The binder covers a mostly helical surface of ClpS, the ATP-dependent Clp protease adaptor from Bacteroidia. Aromatic and aliphatic side chains lie among acidic ones on these helices, and beside them runs a loop rich in aspartate and asparagine.

Target sequence: MVSFSKRSEEHNREGNGNEVRTLTLHNDDINSFDHVIDVLCEVCQHDAIQAEQCAFLTHYTGSCQIKLGNMDDLILLKEQLSEQRLLVTID

Starting nanobody sequence: EVQLVESGGGLVQPGGSLTLSCAASGFTVSSSYMAWYRQAPGKKRELVAYIFRTGYAAYMDSVKGRFTISRDNAKNSVYLQMNSLRAEDTAVYYCAKIDGSAPMDRPEDFIYWGQGTLVTVSS

Modelled complex:
Amino acid sequence: MVSFSKRSEEHNREGNGNEVRTLTLHNDDINSFDHVIDVLCEVCQHDAIQAEQCAFLTHYTGSCQIKLGNMDDLILLKEQLSEQRLLVTID
Amino acid sequence: EVQLVESGGGLVQPGGSLTLSCAASGFTVSSSYMAWYRQAPGKKRELVAYIFRTGYAAYMDSVKGRFTISRDNAKNSVYLQMNSLRAEDTAVYYCAKIDGSAPMDRPEDFIYWGQGTLVTVSS
Repeated sequence: MVSFSKRSEEHNREGNGNEVRTLTLHNDDINSFDHVIDVLCEVCQHDAIQAEQCAFLTHYTGSCQIKLGNMDDLILLKEQLSEQRLLVTID
Repeated sequence: EVQLVESGGGLVQPGGSLTLSCAASGFTVSSSYMAWYRQAPGKKRELVAYIFRTGYAAYMDSVKGRFTISRDNAKNSVYLQMNSLRAEDTAVYYCAKIDGSAPMDRPEDFIYWGQGTLVTVSS
């Protein structure tokens, strides 16, 4: 089991009309570590340590939560990430 | 050519300390995915510690608080300080460079390995 230092405590609260959803990256056999890290930085605005951490966590556990937000915002991100061939879902 | 040379292993009593060193050549450690792995007899090689390119570190739970990964960019070297050693830490320890082009689901076929250094923790 691999543990990573946490960067920050999650503090995101939405109103009753805006449910907080989760955008999740899934492991796959086509994307390289370099590609995943670059895309997370460019599309999700991750810094380098956050992106590396997410890529390695995705490898070791199968998936990594990469963004929280409302459905409208996450659908846009999902479309952008899918264009870069990343496997992502919204829950 | 990528080369990784580990040193510093040996026999140590439980509760003791060792510092492992990894001298790297053919690439720059500070811009690379660097880690320490270990392999106990009859077991799979497992990740012990990872150092991010920014210098921040991550550890497997069983070694967190006891082991510290670090690097010296001027010497192009990576270190593993091991404290409070236990019998279950007995293994061959490998310095690793993970190729960034490796597919995310199977990096182990794309890791550059050193030859390893044996750590034995025994009374």

All structures here, and every rise or fall in binding, are computed predictions that no measurement has confirmed. Residues are numbered sequentially along each chain, not by an antibody scheme.

At the start, the binder's CDR3 lies along target N27 to D34 and reaches H59. CDR1 and CDR2 cover the region around target E52 and F56, while framework residues meet target Y60. Each mutant is made from, and compared with, the best design so far, called the incumbent.

The first mutant combines R53→Y in CDR2 with D105→K and R106→K in CDR3, and it ranks better. Tyrosine still rests against target E52 but gives up arginine's salt bridge and backbone hydrogen bond. Binder K105 lies against target N27, D28 and D29, and position 106 loses only a glancing contact. Removing a negative charge beside target D29 plausibly helps, although no substitution is isolated. All three are carried forward.

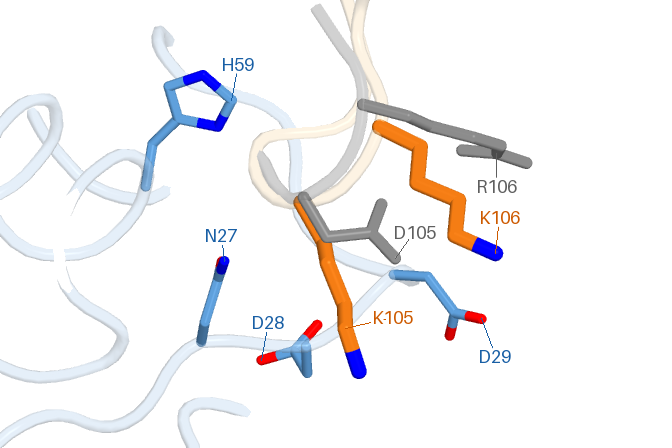
Binder D105→K and R106→K near target N27, D28, D29 and H59, with old side chains gray, new ones orange and target residues blue. Each close-up shows one of several predicted models, with close polar atoms joined by dashes; only those that persist from model to model count as bonds in the text.

With F52→L in CDR2, the rank is about the same. Phenylalanine touches target F4, E52, Q53 and F56, whereas leucine keeps only E52 and F56. Binder Y37 and Y50 gain contacts with target Y60, which may compensate. The incumbent stays.

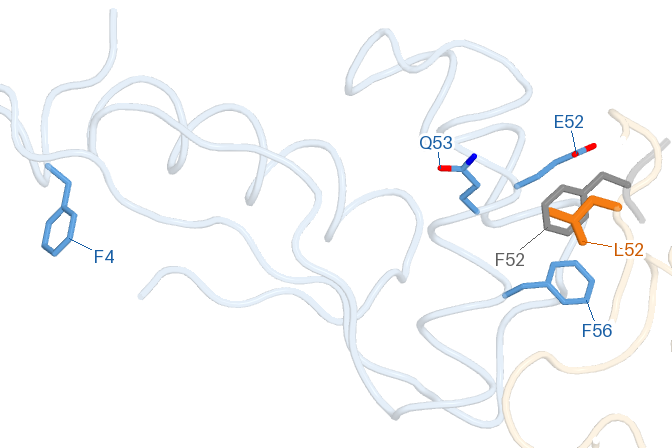
Binder F52→L beside target F4, E52, Q53 and F56.

Y59→S, also in CDR2, weakens the modelled interaction. The tyrosine makes a backbone hydrogen bond with target S3, and the mutant cannot be placed reliably. Since serine has the same backbone groups, this contact does not explain the loss.

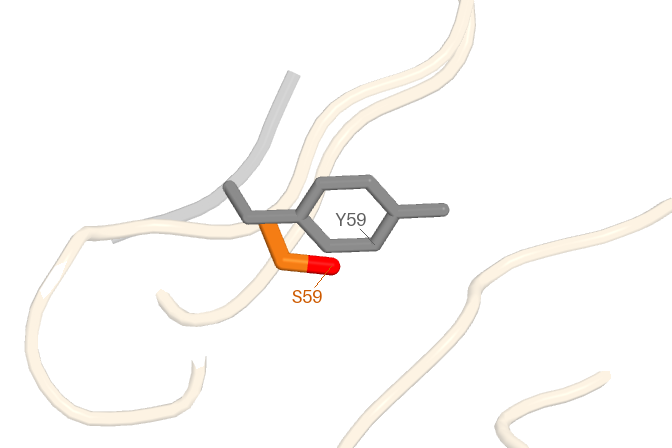
Binder Y59→S, with no target residue near enough to draw.

A mutant pairing A102→S and M104→G in CDR3 is far inferior by the score. In the incumbent, A102 bonds to the backbone of target F33, and M104 nestles among target N27, F33, V36, A55, T58 and H59. The mutant has no dependable structure on the target. Glycine would presumably leave the methionine's pocket empty, but the serine may share the blame.

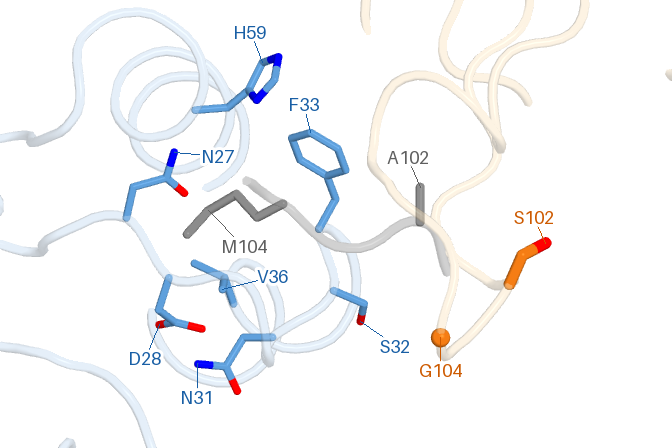
Binder M104→G and A102→S laid onto the earlier pose, with target N27, D28, N31, S32, F33, V36 and H59.

Y56→F in CDR2 together with A102→G makes the nanobody less likely to bind, by the model. Binder Y56 ordinarily leans on target Q53, and the alanine on target F33. The mutant sheds a hydroxyl and a methyl group, and its placement is uncertain, so either loss could matter.

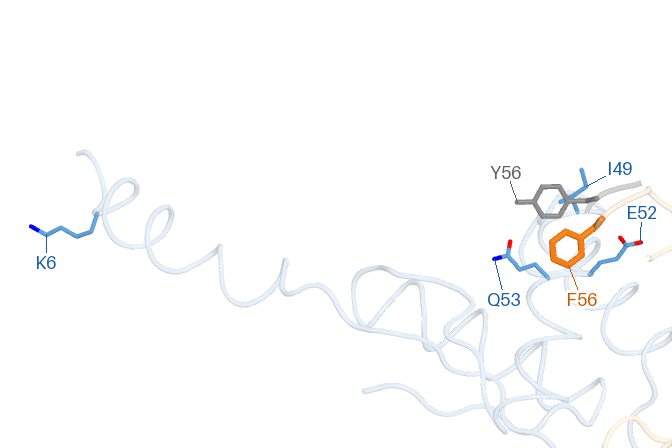
Binder Y56→F near target K6, I49, E52 and Q53.

G100→H in CDR3 ranks far worse. The glycine hydrogen-bonds, backbone to backbone, with target F33 and D34. Such a close approach probably leaves little room for an imidazole ring, though there is no trustworthy mutant complex to show a clash.

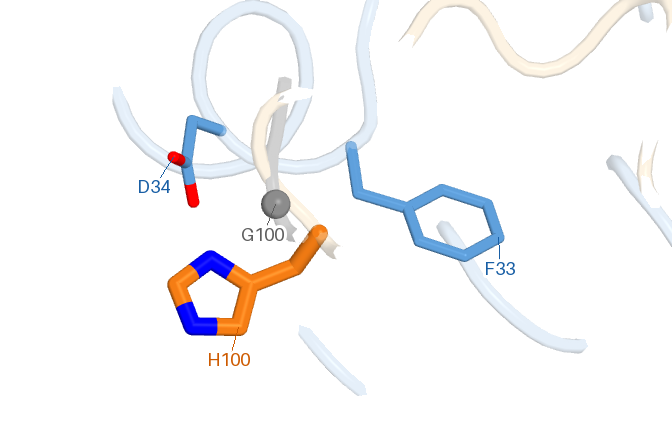
Binder G100→H beside target F33 and D34.

One residue earlier, D99→K makes the modelled interaction much weaker. The aspartate only grazes target F33, and the lysine mutant finds no convincing position, so direct contacts offer little explanation. Reversing the charge may disturb the shape of CDR3 itself.

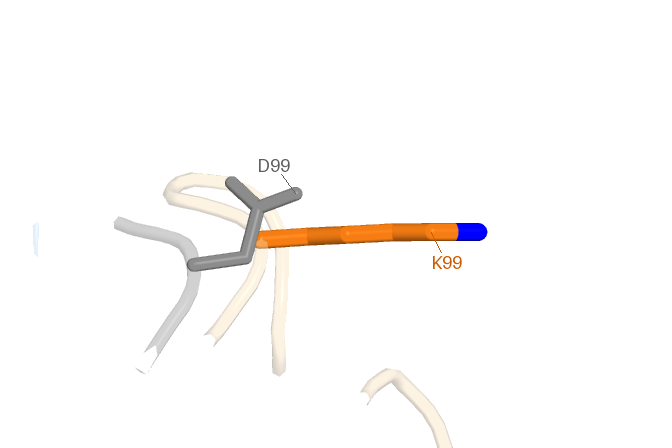
Binder D99→K, with no target residue within drawing range.

Two CDR2 substitutions, Y53→K and A58→Y, give a mutant that is superior by the score. Where tyrosine simply rested on target E52, lysine makes a backbone hydrogen bond to it and a salt bridge to target D34. Position 58 trades contact with target F4 for packing on L57. Charge pairing and a larger hydrophobic surface are both plausible contributors, and this mutant becomes the incumbent.

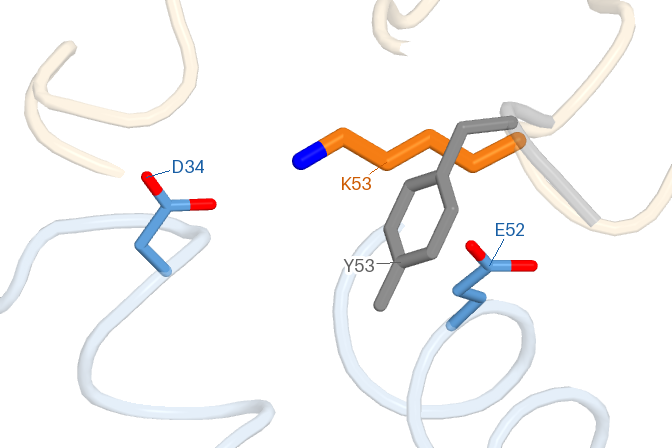
Binder Y53→K with target D34 and E52.

When Y58→F accompanies A102→Y, the design ranks far worse. The incumbent residues touch target L57 and F33 respectively, and the mutant's contacts cannot be assigned with confidence. A large ring at the closely held position 102 is the likelier culprit, but the lost hydroxyl at 58 is not tested separately.

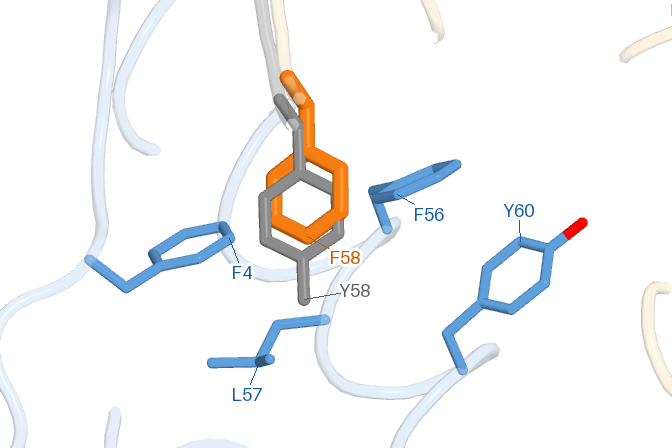
Binder Y58→F near target F4, F56, L57 and Y60.

The combination K53→N, S101→Y and M104→F is much less likely to bind, by the model. It removes the charge that pairs with target D34, enlarges a CDR3 residue that skims target S32 and D34, and swaps the flexible, pocket-filling methionine for a rigid ring. Any of these could hurt, and no reliable complex emerges to distinguish them.

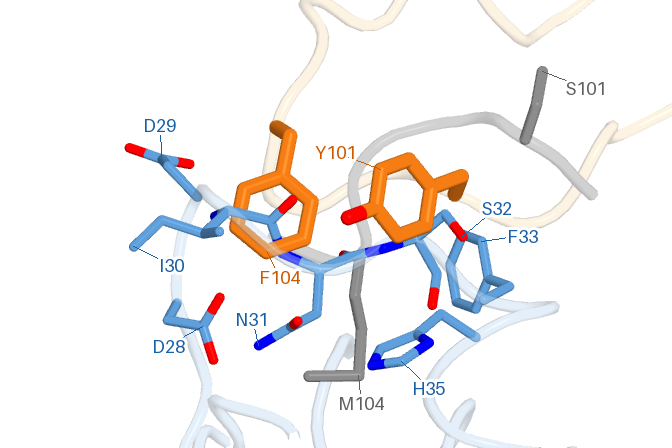
Binder M104→F and S101→Y laid onto the earlier pose, with target D28 to F33 and H35.

On its own, A102→N is far inferior by the score. Alanine packs against target F33 and bonds to its backbone; asparagine does neither and merely brushes target S32. Binder M104 also loses touch with target N27, amid other shifts. The larger, polar side chain appears to unseat this stretch of CDR3.

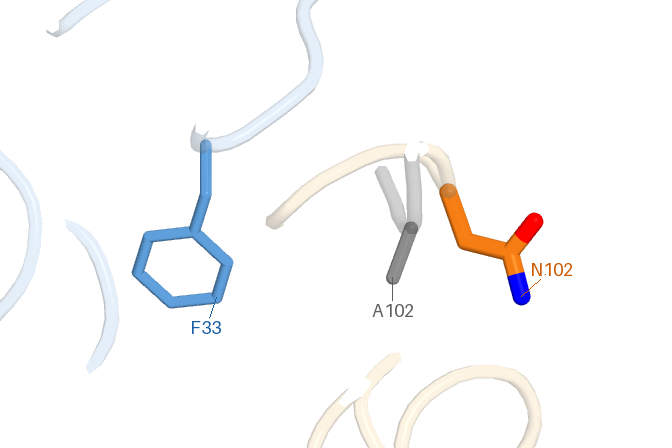
Binder A102→N beside target F33.

With I98→V and S101→T in CDR3, the modelled interaction gets weaker. Valine still meets target F33, and threonine, like serine, hardly reaches target S32 and D34. The contacts are unchanged and do not account for the result.

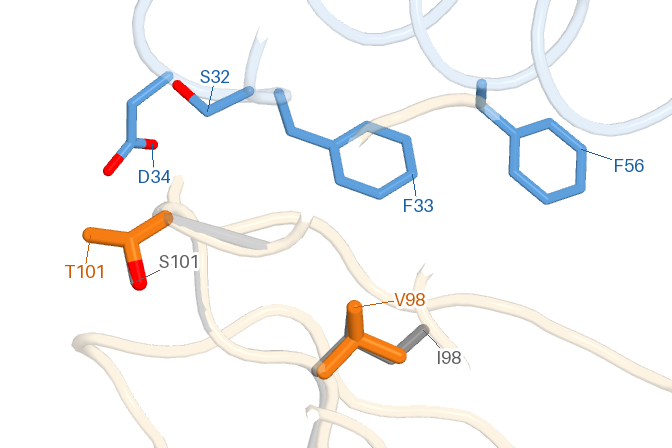
Binder I98→V and S101→T with target S32, F33, D34 and F56.

Y33→N in CDR1 plus P107→M in CDR3 ranks worse. Binder Y33 hydrogen-bonds to target D34 and lies against I37, E52 and F56, while asparagine holds no lasting contact. Methionine keeps proline's contacts with target F33 and H59 and adds Y60, but binder A102 loses its backbone bond. The losses seem to outweigh the gains, though neither substitution can be singled out.

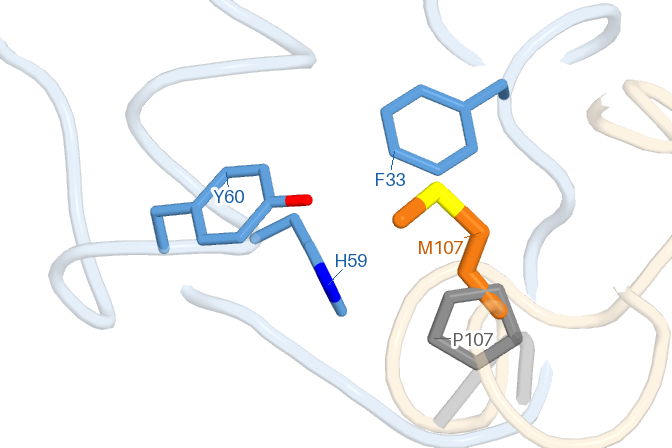
Binder P107→M near target F33, H59 and Y60.

A102→P leaves the nanobody far less likely to bind, by the model. Proline lacks an amide hydrogen and restricts the backbone, either of which could spoil alanine's hydrogen bond with target F33. This remains an inference, because the mutant's placement is unresolved.

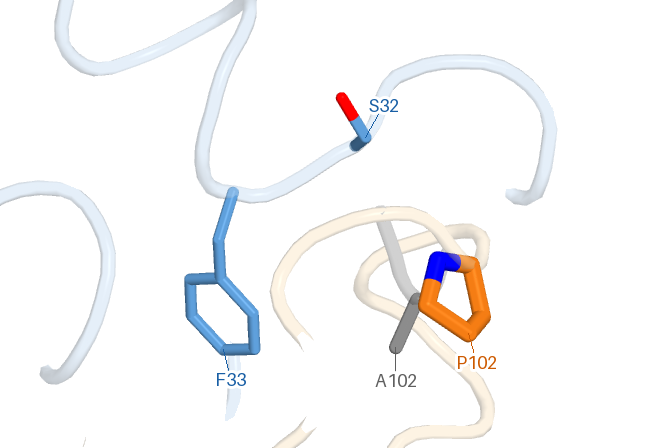
Binder A102→P beside target S32 and F33.

A mutant carrying Y58→I, G100→S and K106→S is inferior by the score. Position 58 moves from target L57 to F4 and F56, and position 106 stays marginal. Serine at 100 preserves the backbone bonds, adding packing on target F33 and a hydrogen bond to D34, yet binder A102 no longer packs on that phenylalanine. New contacts at one position thus do not guarantee a better design.

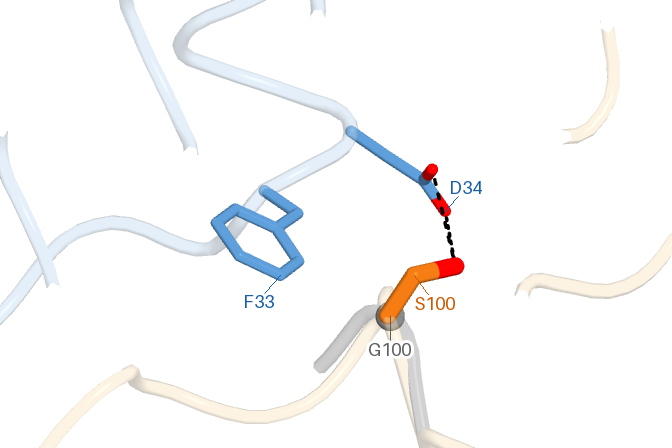
Binder G100→S with target F33 and D34, the old binder laid onto the new pose.

Y33→F with S101→N leaves the modelled interaction essentially unchanged, and the incumbent is kept. The binder's new phenylalanine loses the hydrogen bond to target D34 and contact with F56, but sits against target F33, I37 and E52. Position 101 remains peripheral. This suggests that the ring at binder position 33 matters more than its hydroxyl.

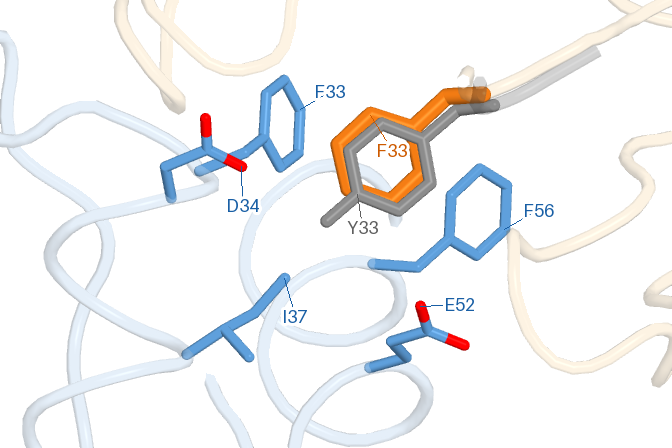
Binder Y33→F among target F33, D34, I37, E52 and F56.

K105→G in CDR3 ranks far better and is carried forward. Lysine's packing on target N27, D28 and D29 disappears, while the backbone hydrogen bonds it makes to N27 and D28 in the incumbent survive. Elsewhere, binder Y37 bonds to target Y60, and binder Y50 engages target E52 and Y60, although some contacts lapse, including the salt bridge from binder K53. Glycine's backbone freedom may let the whole nanobody settle more favorably.

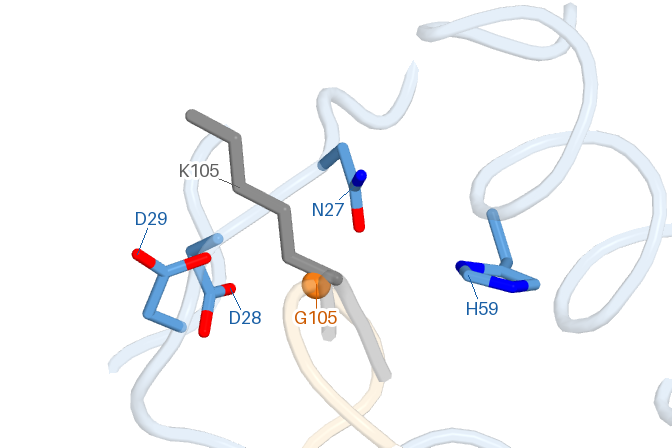
Binder K105→G near target N27, D28, D29 and H59.

This mutant is the best overall and ranks far better than the start, from which it differs by R53→K, A58→Y, D105→G and R106→K.

Final nanobody sequence: EVQLVESGGGLVQPGGSLTLSCAASGFTVSSSYMAWYRQAPGKKRELVAYIFKTGYAYYMDSVKGRFTISRDNAKNSVYLQMNSLRAEDTAVYYCAKIDGSAPMGKPEDFIYWGQGTLVTVSS

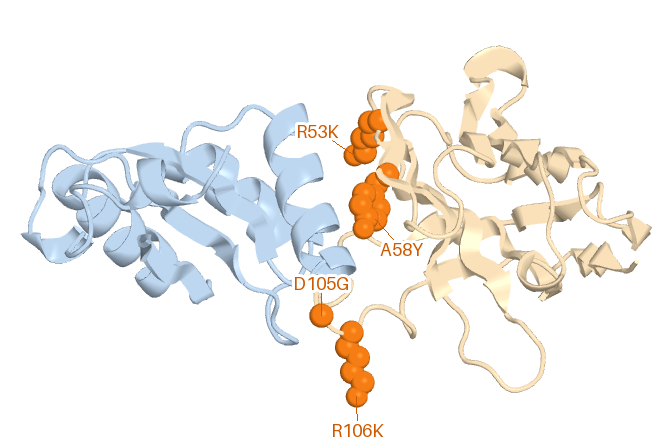
The whole final complex, with the target pale blue, the binder pale orange and side chains that differ from the start as orange spheres.

Against this surface, the predictions favor a CDR3 that lays its backbone along target N27 to D34. That calls for small binder residues: glycine at 100, alanine at 102, and glycine in preference to lysine at 105. Among them, binder M104 fills the pocket lined by target F33, V36, A55 and H59, with binder I98 and P107 adding hydrophobic contact nearby.

Across the helices, the favored binder has an aromatic ring at 33, phenylalanine or leucine at 52, and tyrosines at 37, 50 and 58 around target Y60. Lysine at 53 faces an acidic region, though its benefit is seen only jointly with tyrosine at 58. Binder Y59 and D99 are best retained despite their sparse contacts.

The predictions disfavor bulk at binder position 100, and asparagine or proline at 102. Less directly, they also argue against replacing the methionine at 104 or placing a negative charge beside target D29.